# Nanobody substitutions at the SdhE interface

The target is FAD assembly factor SdhE from a Gammaproteobacteria bacterium.

Target sequence: MSSPAAEYSELKWRCRRGMLELDILLNDYLDRHYATMSHEQGALFSEVLDYPDQVLLDLLLGNMQSSDVRVNSMITEIQKINQP

Starting nanobody, numbered sequentially along the chain: QVQLVESGGGLVQTGGSLRLSCAASGRTSSIRLMGWFRQAPGKEREFVSSILIRRGTEFYANSVKGRFTISRDNAKNTVYLQMNSLKAEDTAVYYCAADVKGSSPGGSYLQSEYWGQGTQVTVSS

A model of the two together, with the target as the first chain:
């Protein structure tokens, strides 16, 4: 089992997708929420980070919905990073 | 190393139904996501639906949600698209696509690693 610092570094690395919009949203979400993430939230975020870039982008842009309500809720939270 | 073969397209009247199939062969164990895209004449290819092979999570474009259902048969390495309540705007060539380990950067649907040759769906009144 990795330490909290190692889990952050791993998640932070996976937030880099090579797309400006994804990189900004994913990195800002992680930085705002990592200190208070539950294990369940961290596992779900790790699952979402395993999605192909085009799936993530379409979810975040609102062009696509998941059948998993937990994923849709997390996508909504990530989208809030762009809101005042 | 992965080949995709679509079938099930055809001509159908508005309000009708069709079921598309996409059979994968080759090194199928590396497939993470399979799905459907479509391209109407003079338009860009657009996302329709996809499914994560291992978890079974389904994704839908807003324009087809509630009318189309994607499903999988992992034993046959096949995904299906059940298309109900078809409309004229659903007329397009439908392409099966598979994403294998290692996502491409960018938001383009054309970055999927493997594509089928497409099957025509024509919806007439």
């Amino acid at each position: 089992m990795s330490s909290p610092a190692a889990e952050y570094s791993e998640l932070k690395w996976r937030c880099r997708r090579g797309m400006l919009e994804l990189d900004i949203l994913l990195n800002d979400y992680l930085d705002r929420h990592y200190a208070t993430m539950s294990h369940e939230q961290g596992a779900l975020f790790s699952e979402v980070l395993d999605y192909p870039d085009q799936v993530l982008l379409d979810l975040l842009l609102g062009n696509m919905q998941s059948s998993d309500v937990r994923v849709n809720s997390m996508i909504t939270e990530i989208q809030k990073i762009n809101q005042p | 190393q992965v080949q995709l073969v679509e079938s099930g397209g055809g001509l159908v009247q508005t309000g009708g139904s069709l079921r598309l199939s996409c059979a994968a062969s080759g090194r199928t164990s590396s497939i993470r996501l399979m799905g459907w895209f479509r391209q109407a004449p003079g338009k860009e290819r657009e996302f329709v639906s996809s499914i994560l092979i291992r978890r079974g999570t389904e994704f839908y474009a807003n324009s087809v949600k509630g009318r189309f259902t994607i499903s999988r048969d992992n034993a046959k390495n096949t995904v299906y698209l059940q298309m109900n309540s078809l409309k004229a705007e659903d007329t397009a060539v439908y392409y099966c696509a598979a994403d294998v380990k290692g996502s491409s950067p960018g938001g383009s649907y054309l970055q999927s690693e493997y594509w089928g040759q497409g099957t025509q769906v024509t919806v007439s009144s």

All structures and outcomes here come from computational predictions of the binding interface, not from measurements.

## The three CDR loops

The first candidate makes S104V and G106I in the nanobody's CDR3, where neither original residue has a steady target contact. Predicted binding is about the same, so the starting sequence remains the working design. The added hydrophobic bulk brings no evident benefit, and the model cannot place this variant reliably.

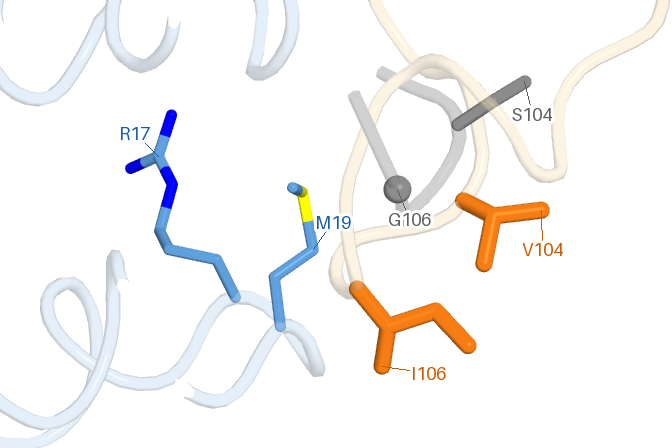
G106I and S104V overlaid on the earlier pose near target R17 and M19, with old side chains gray, new ones orange and target residues blue. These views use one predicted model apiece and draw its polar contacts as dashes; some don't hold up in repeat predictions, and the text doesn't count them.

Next come D99L and Y109L, also in CDR3. D99 rests against target P52, while Y109 has no regular partner. The pair is predicted to bind worse and is dropped. Its pose is uncertain, leaving open whether lost polarity or a lost ring matters more.

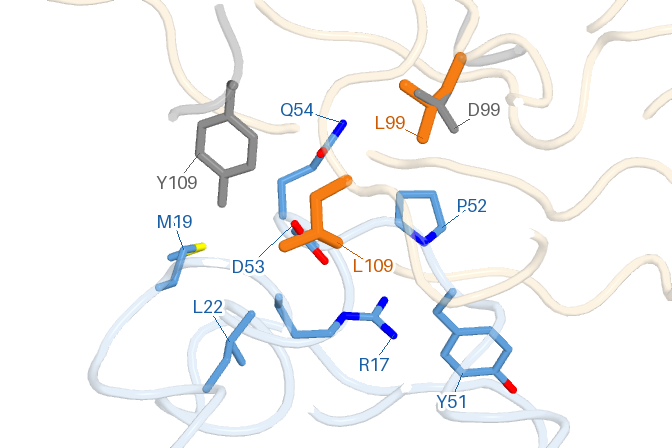
Y109L and D99L on the earlier pose, near target M19, P52 and D53.

E58T and F59T in CDR2 accompany S103I in CDR3. E58 hydrogen-bonds through its backbone to target S67, F59 packs against target Y51, V55, L59, M64 and S66, and S103 has no stable contact. This candidate underperforms in silico and is set aside. No dependable pose emerges, but threonine is plausibly too small for the largely hydrophobic patch that phenylalanine covers.

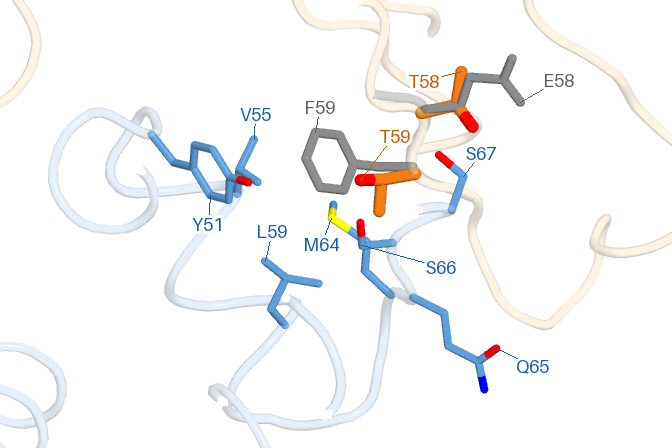
F59T and E58T on the earlier pose, with target Y51, V55, L59, M64 and S67.

R32Y alters a CDR1 arginine that hydrogen-bonds to the backbone of target D50, while K101R and E113F alter CDR3 residues without steady contacts. Together they are expected to hurt, and none is kept. Losing the arginine's bond may contribute, though the complex is too uncertain to confirm it.

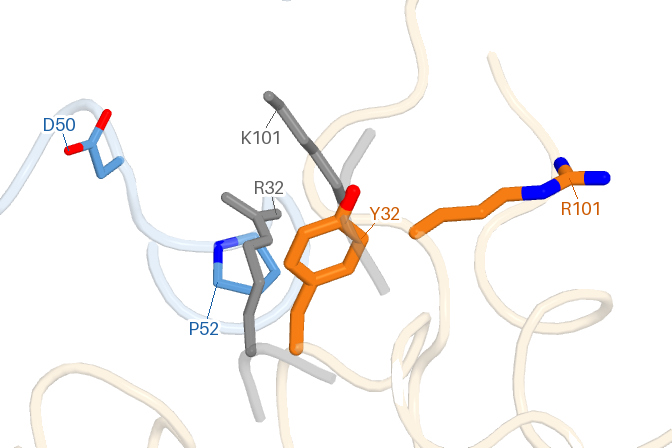
R32Y and K101R near target D50 and P52.

S103I returns with S108T, replacing two CDR3 serines that lack consistent partners. The combination is predicted to be damaging and is discarded. The variant has no reliable placement, and the known contacts do not explain the loss.

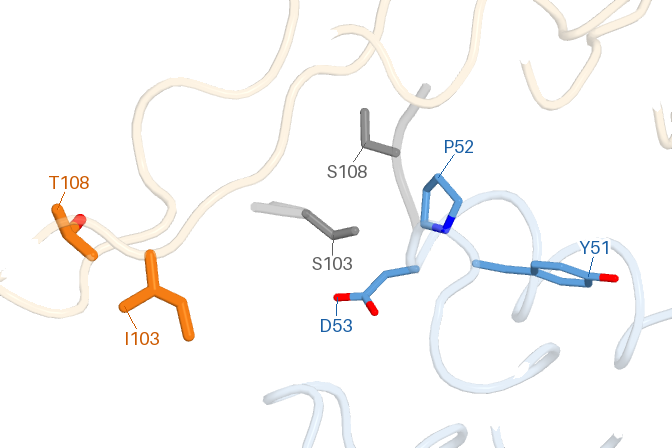
S108T and S103I on the earlier pose, near target Y51, P52 and D53.

S29F in CDR1 and G106S in CDR3 also change residues with no lasting hold on the target. They are predicted to be tolerated, without a gain, so the working design stands. Nothing in the unresolved pose shows the new ring finding a partner.

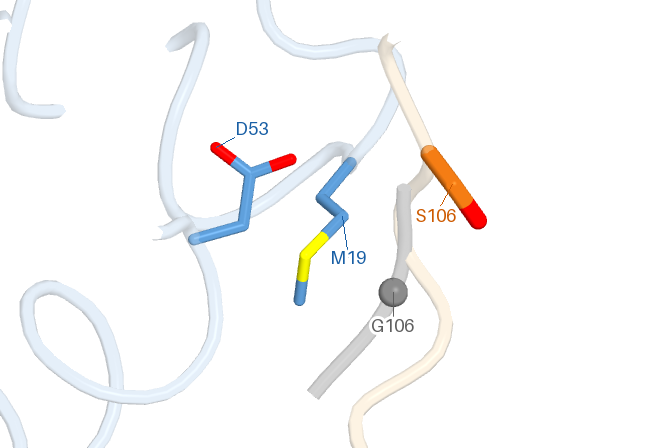
G106S on the earlier pose, near target M19 and D53.

F59R puts a charge in place of the ring lying on the target's Y51 patch, and S103Y enlarges a noncontacting serine. The candidate is predicted to destabilize the complex and is not retained. Its geometry is uncertain, but arginine would probably fit poorly among target V55, L59 and M64.

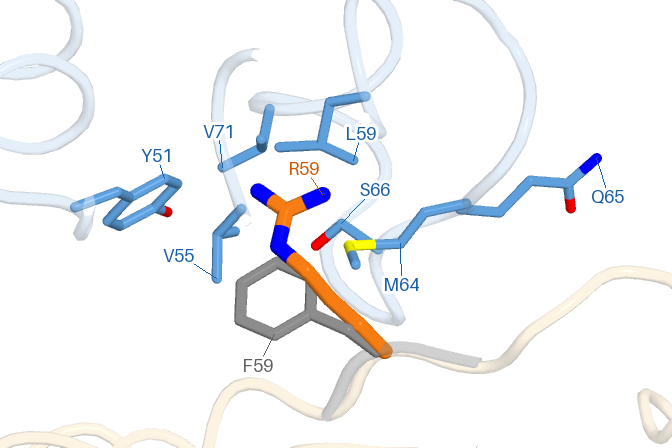
F59R on the earlier pose, with target Y51, V55, L59 and M64.

## Around target E47, D50 and P52

L52I and R55Y both lie in CDR2. L52 packs on target Y51, and R55 lies against target E47, forming a salt bridge. The pair is predicted to bind better and becomes the working design. I52 keeps the Y51 contact, while Y55 packs on target E47 and D50 and hydrogen-bonds to D50. Nanobody R54 gains a salt bridge to D50 and T57 a hydrogen bond to E47, although E58 loses one bond to target S67. This wider polar network probably outweighs the original salt bridge.

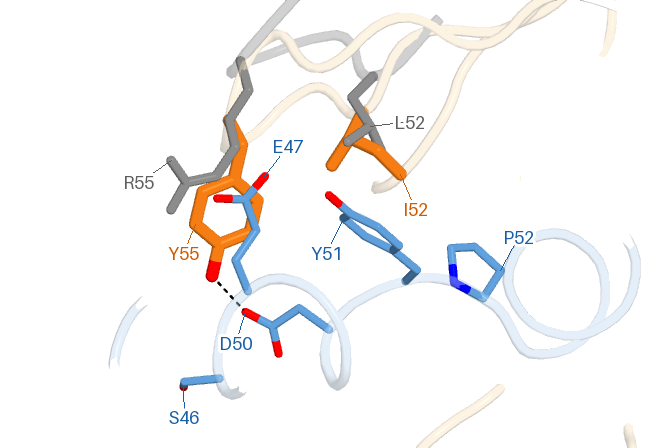
R55Y and L52I beside target E47, D50 and Y51.

Y55R reverses the tyrosine now lying on target E47 and D50, and Y109R replaces a ring that touches target M19 in this design. In silico, the candidate underperforms, so both tyrosines stay. With no trustworthy pose, one can only infer that extra positive charge fails to make up for the lost aromatic contacts.

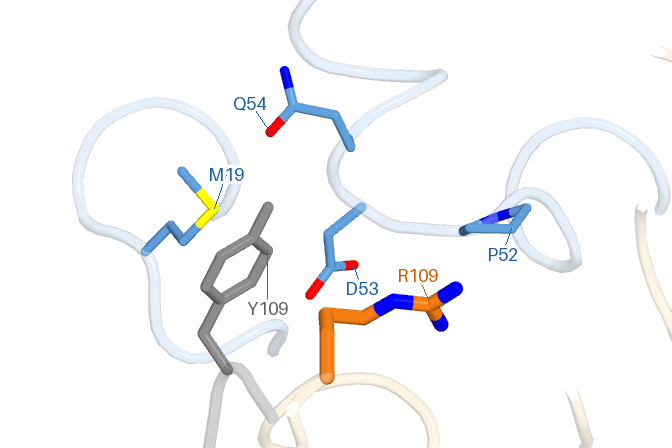
Y109R on the earlier pose, near target M19, P52 and D53.

Y55H tries a smaller ring at the E47 and D50 site, alongside G106Y at a glycine that grazes target R17. These substitutions are expected to hurt and are left behind. The binding mode is unclear; histidine may not reach D50 as tyrosine's hydroxyl can, or position 106 may be crowded.

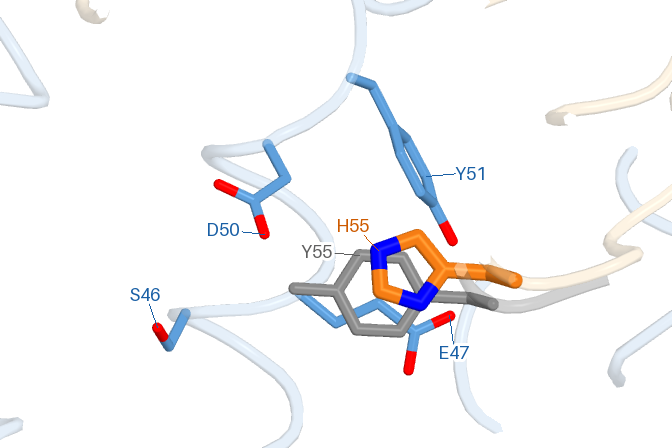
Y55H beside target E47 and D50.

The next candidate combines L33K in CDR1 with D99E and P105T in CDR3. L33 brushes target P52 and V55, D99 brushes P52, and P105 has no steady partner. It is predicted to bind far worse and is rejected. The model settles on no pose, though lysine beside nonpolar P52 and V55 is a plausible liability.

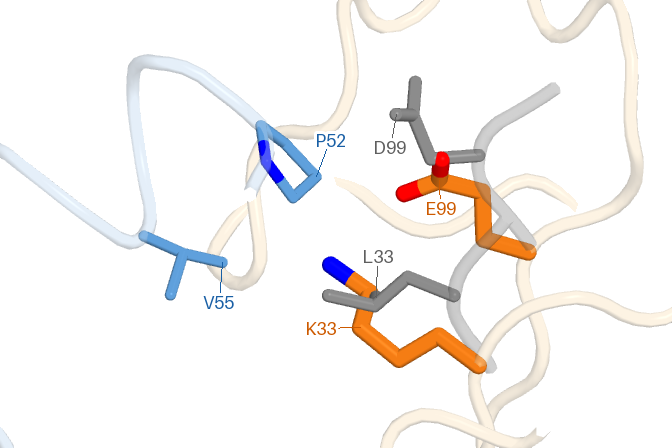
L33K and D99E near target P52 and V55.

## CDR2, from target D50 to S67

Y55D, E58S and G107D change the tyrosine on target E47 and D50, the residue paired backbone to backbone with target S67, and a CDR3 glycine skimming target R17. The set is predicted to be damaging and is not adopted. Its placement is doubtful, but aspartate at 55 would face two acidic target residues and could be repelled.

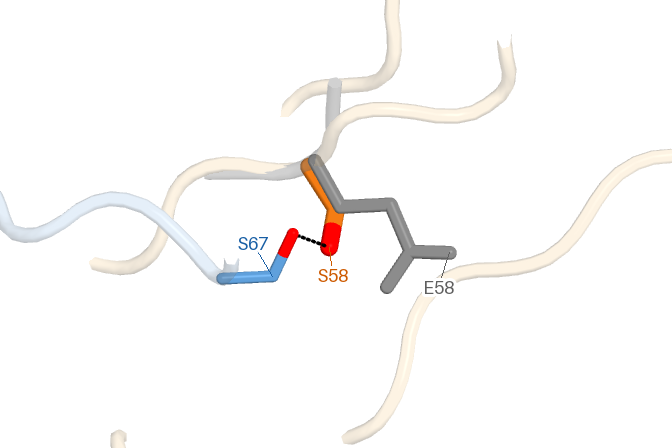
E58S beside target S67.

E58W places a large ring at the position paired with target S67, and P105V replaces a proline without a stable contact. The candidate strongly outperforms the working design in silico and takes its place. W58 keeps the backbone pairing, regains the other bond to S67 and packs against that residue. Nanobody F59 and Y60 now pack on target Q65, and Y60 hydrogen-bonds to it as nanobody K65 loses that bond. V105 finds no steady partner. Closer packing along this stretch is the likely explanation, though neither substitution is tested alone.

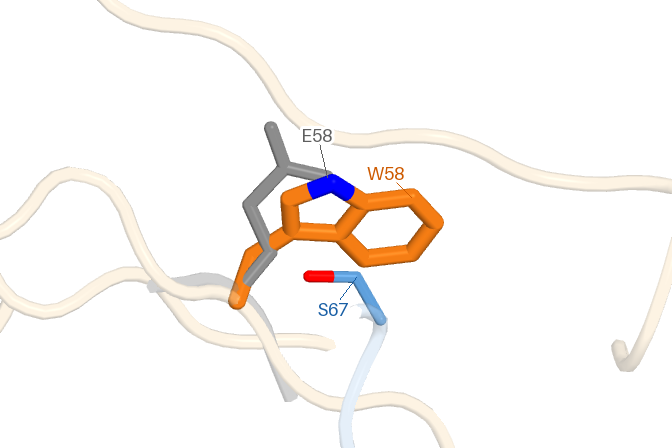
E58W beside target S67.

Y55S shortens the side chain on target E47 and D50, while Y109V changes a tyrosine that now has no consistent contact. Predicted binding is much worse, and the working design is unchanged. Neither new residue holds the target, the pose shifts, and nanobody R54 loses its salt bridge to D50. This suggests that Y55 also supports its neighbor's interaction.

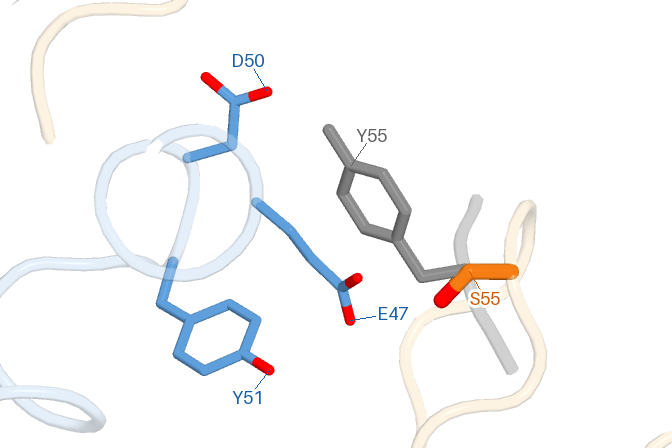
Y55S near target E47, D50 and Y51.

W58E and F59N remove the rings on target S67 and the Y51 patch. They are predicted to destabilize the complex severely and go no further. No convincing pose remains, consistent with smaller polar side chains giving up much of the packing.

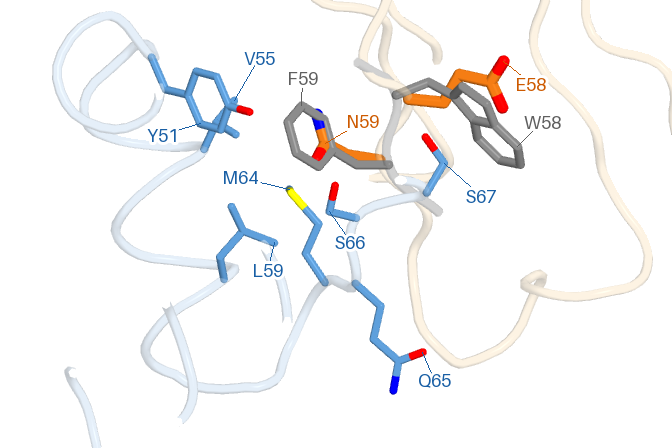
F59N and W58E with target Y51, V55, M64 and S67.

## CDR3 and the patch around target Y51

S104Q and G106E revisit CDR3 positions that lack steady contacts. They are expected neither to help nor to hurt, and are not carried forward. Neither new side chain engages the target consistently, which probably explains the indifference.

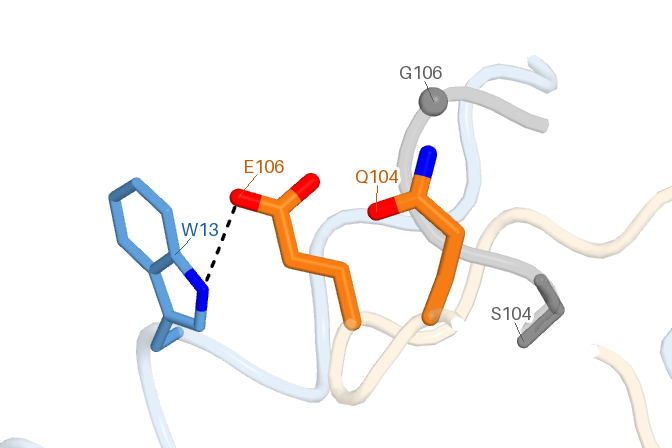
S104Q and G106E near target W13, with the old binder laid onto the new pose.

I52N makes the residue against target Y51 polar, and G107A adds a methyl group at a glycine with no regular contact. This pair underperforms by a wide margin in silico and is dropped. The pose is unreliable; lost hydrophobic packing or reduced loop flexibility could each be responsible.

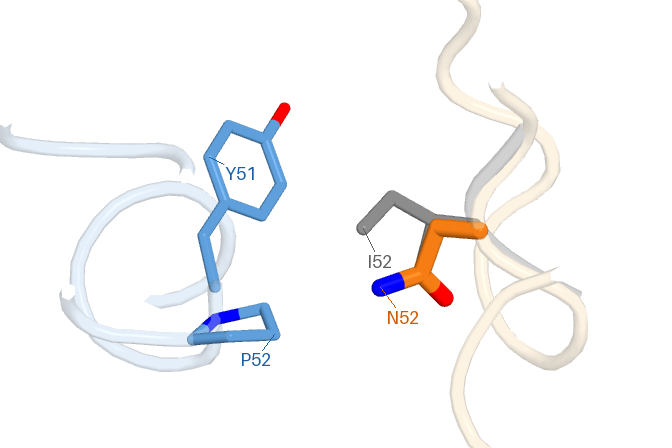
I52N on the earlier pose, beside target Y51 and P52.

I52M, Y55E and F59L change the residues on target Y51, the E47 and D50 pair, and the broad hydrophobic patch, respectively. The trio is predicted to be highly damaging and is discarded. M52 still touches Y51, but E55 has no steady partner and L59 reaches only target Y51 and S66. Nanobody R54 loses target D50 and L33 loses target V55, while N62 gains a backbone bond to target N63. Reduced packing and charge repulsion probably both contribute.

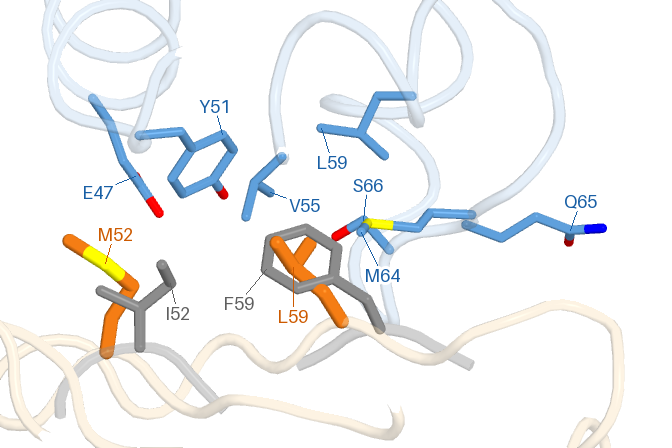
F59L and I52M with target Y51, V55, L59, M64 and S66.

K101R, Q111D and E113R alter CDR3 residues that have no steady target contacts. The candidate is predicted to bind far better and becomes the working design. D111 only grazes target P52, and neither arginine has a stable partner. Instead, the backbone of nanobody G107 bonds to target R16 and R17, and S108 packs on R17, while L33 loses target V55. The substitutions may act indirectly by repositioning the loop, but their separate roles are unknown.

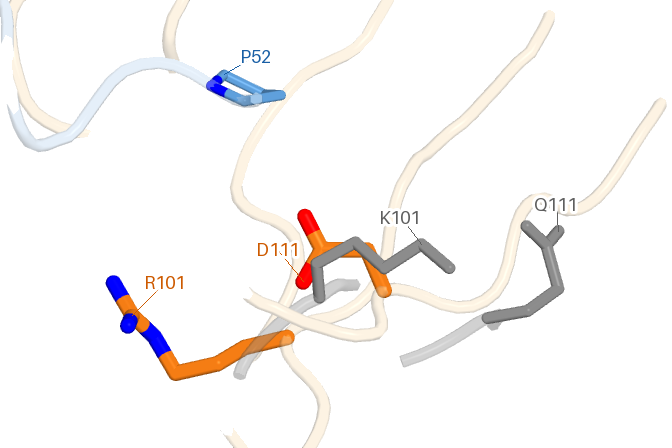
Q111D and K101R near target P52, with the old binder laid onto the new pose.

## The whole interface

The best design overall carries L52I, R55Y, E58W, K101R, P105V, Q111D and E113R. It is predicted to bind far better than the start, with a confidently modelled interface.

Final sequence: QVQLVESGGGLVQTGGSLRLSCAASGRTSSIRLMGWFRQAPGKEREFVSSIIIRYGTWFYANSVKGRFTISRDNAKNTVYLQMNSLKAEDTAVYYCAADVRGSSVGGSYLDSRYWGQGTQVTVSS

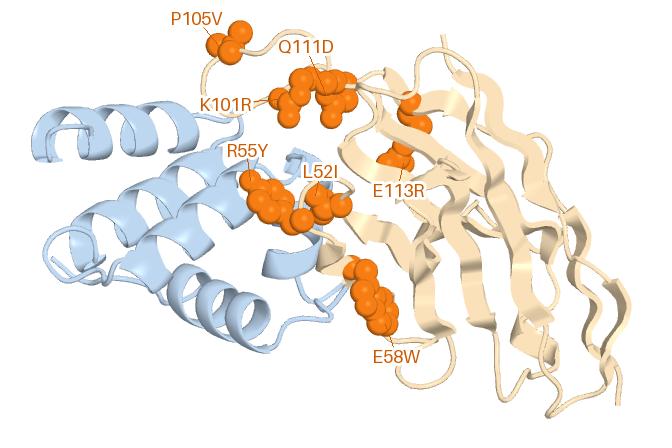
The final complex, with the target pale blue, the binder pale orange and side chains that differ from the start as orange spheres.

The predictions favor a binder centered on CDR2: a hydrophobic residue at 52 against target Y51, phenylalanine at 59 across target Y51, V55, L59 and M64, and tryptophan at 58 with its backbone paired to target S67. Framework F47, Y60 and N62 extend this contact over target G62, M64 and Q65.

At the target's acidic E47 and D50, they favor tyrosine at 55, flanked by R54 for a salt bridge and T57 for a hydrogen bond. In CDR1, R32 bonds to the backbone of target D50 and nonpolar L33 covers target P52. In CDR3, the modelled contacts come from glycine at 107, whose backbone meets target R16 and R17, and serine at 108, which packs on R17 and hydrogen-bonds to target D53.

The predictions disfavor acidic or small residues at 55, smaller or charged replacements at 59, and polar or charged residues at 52 and 33, although each was tried only alongside other substitutions. Changes at 104 and 106 offer no predicted gain, yet CDR3 positions without contacts should not be dismissed, since they may shape how the loop meets the target.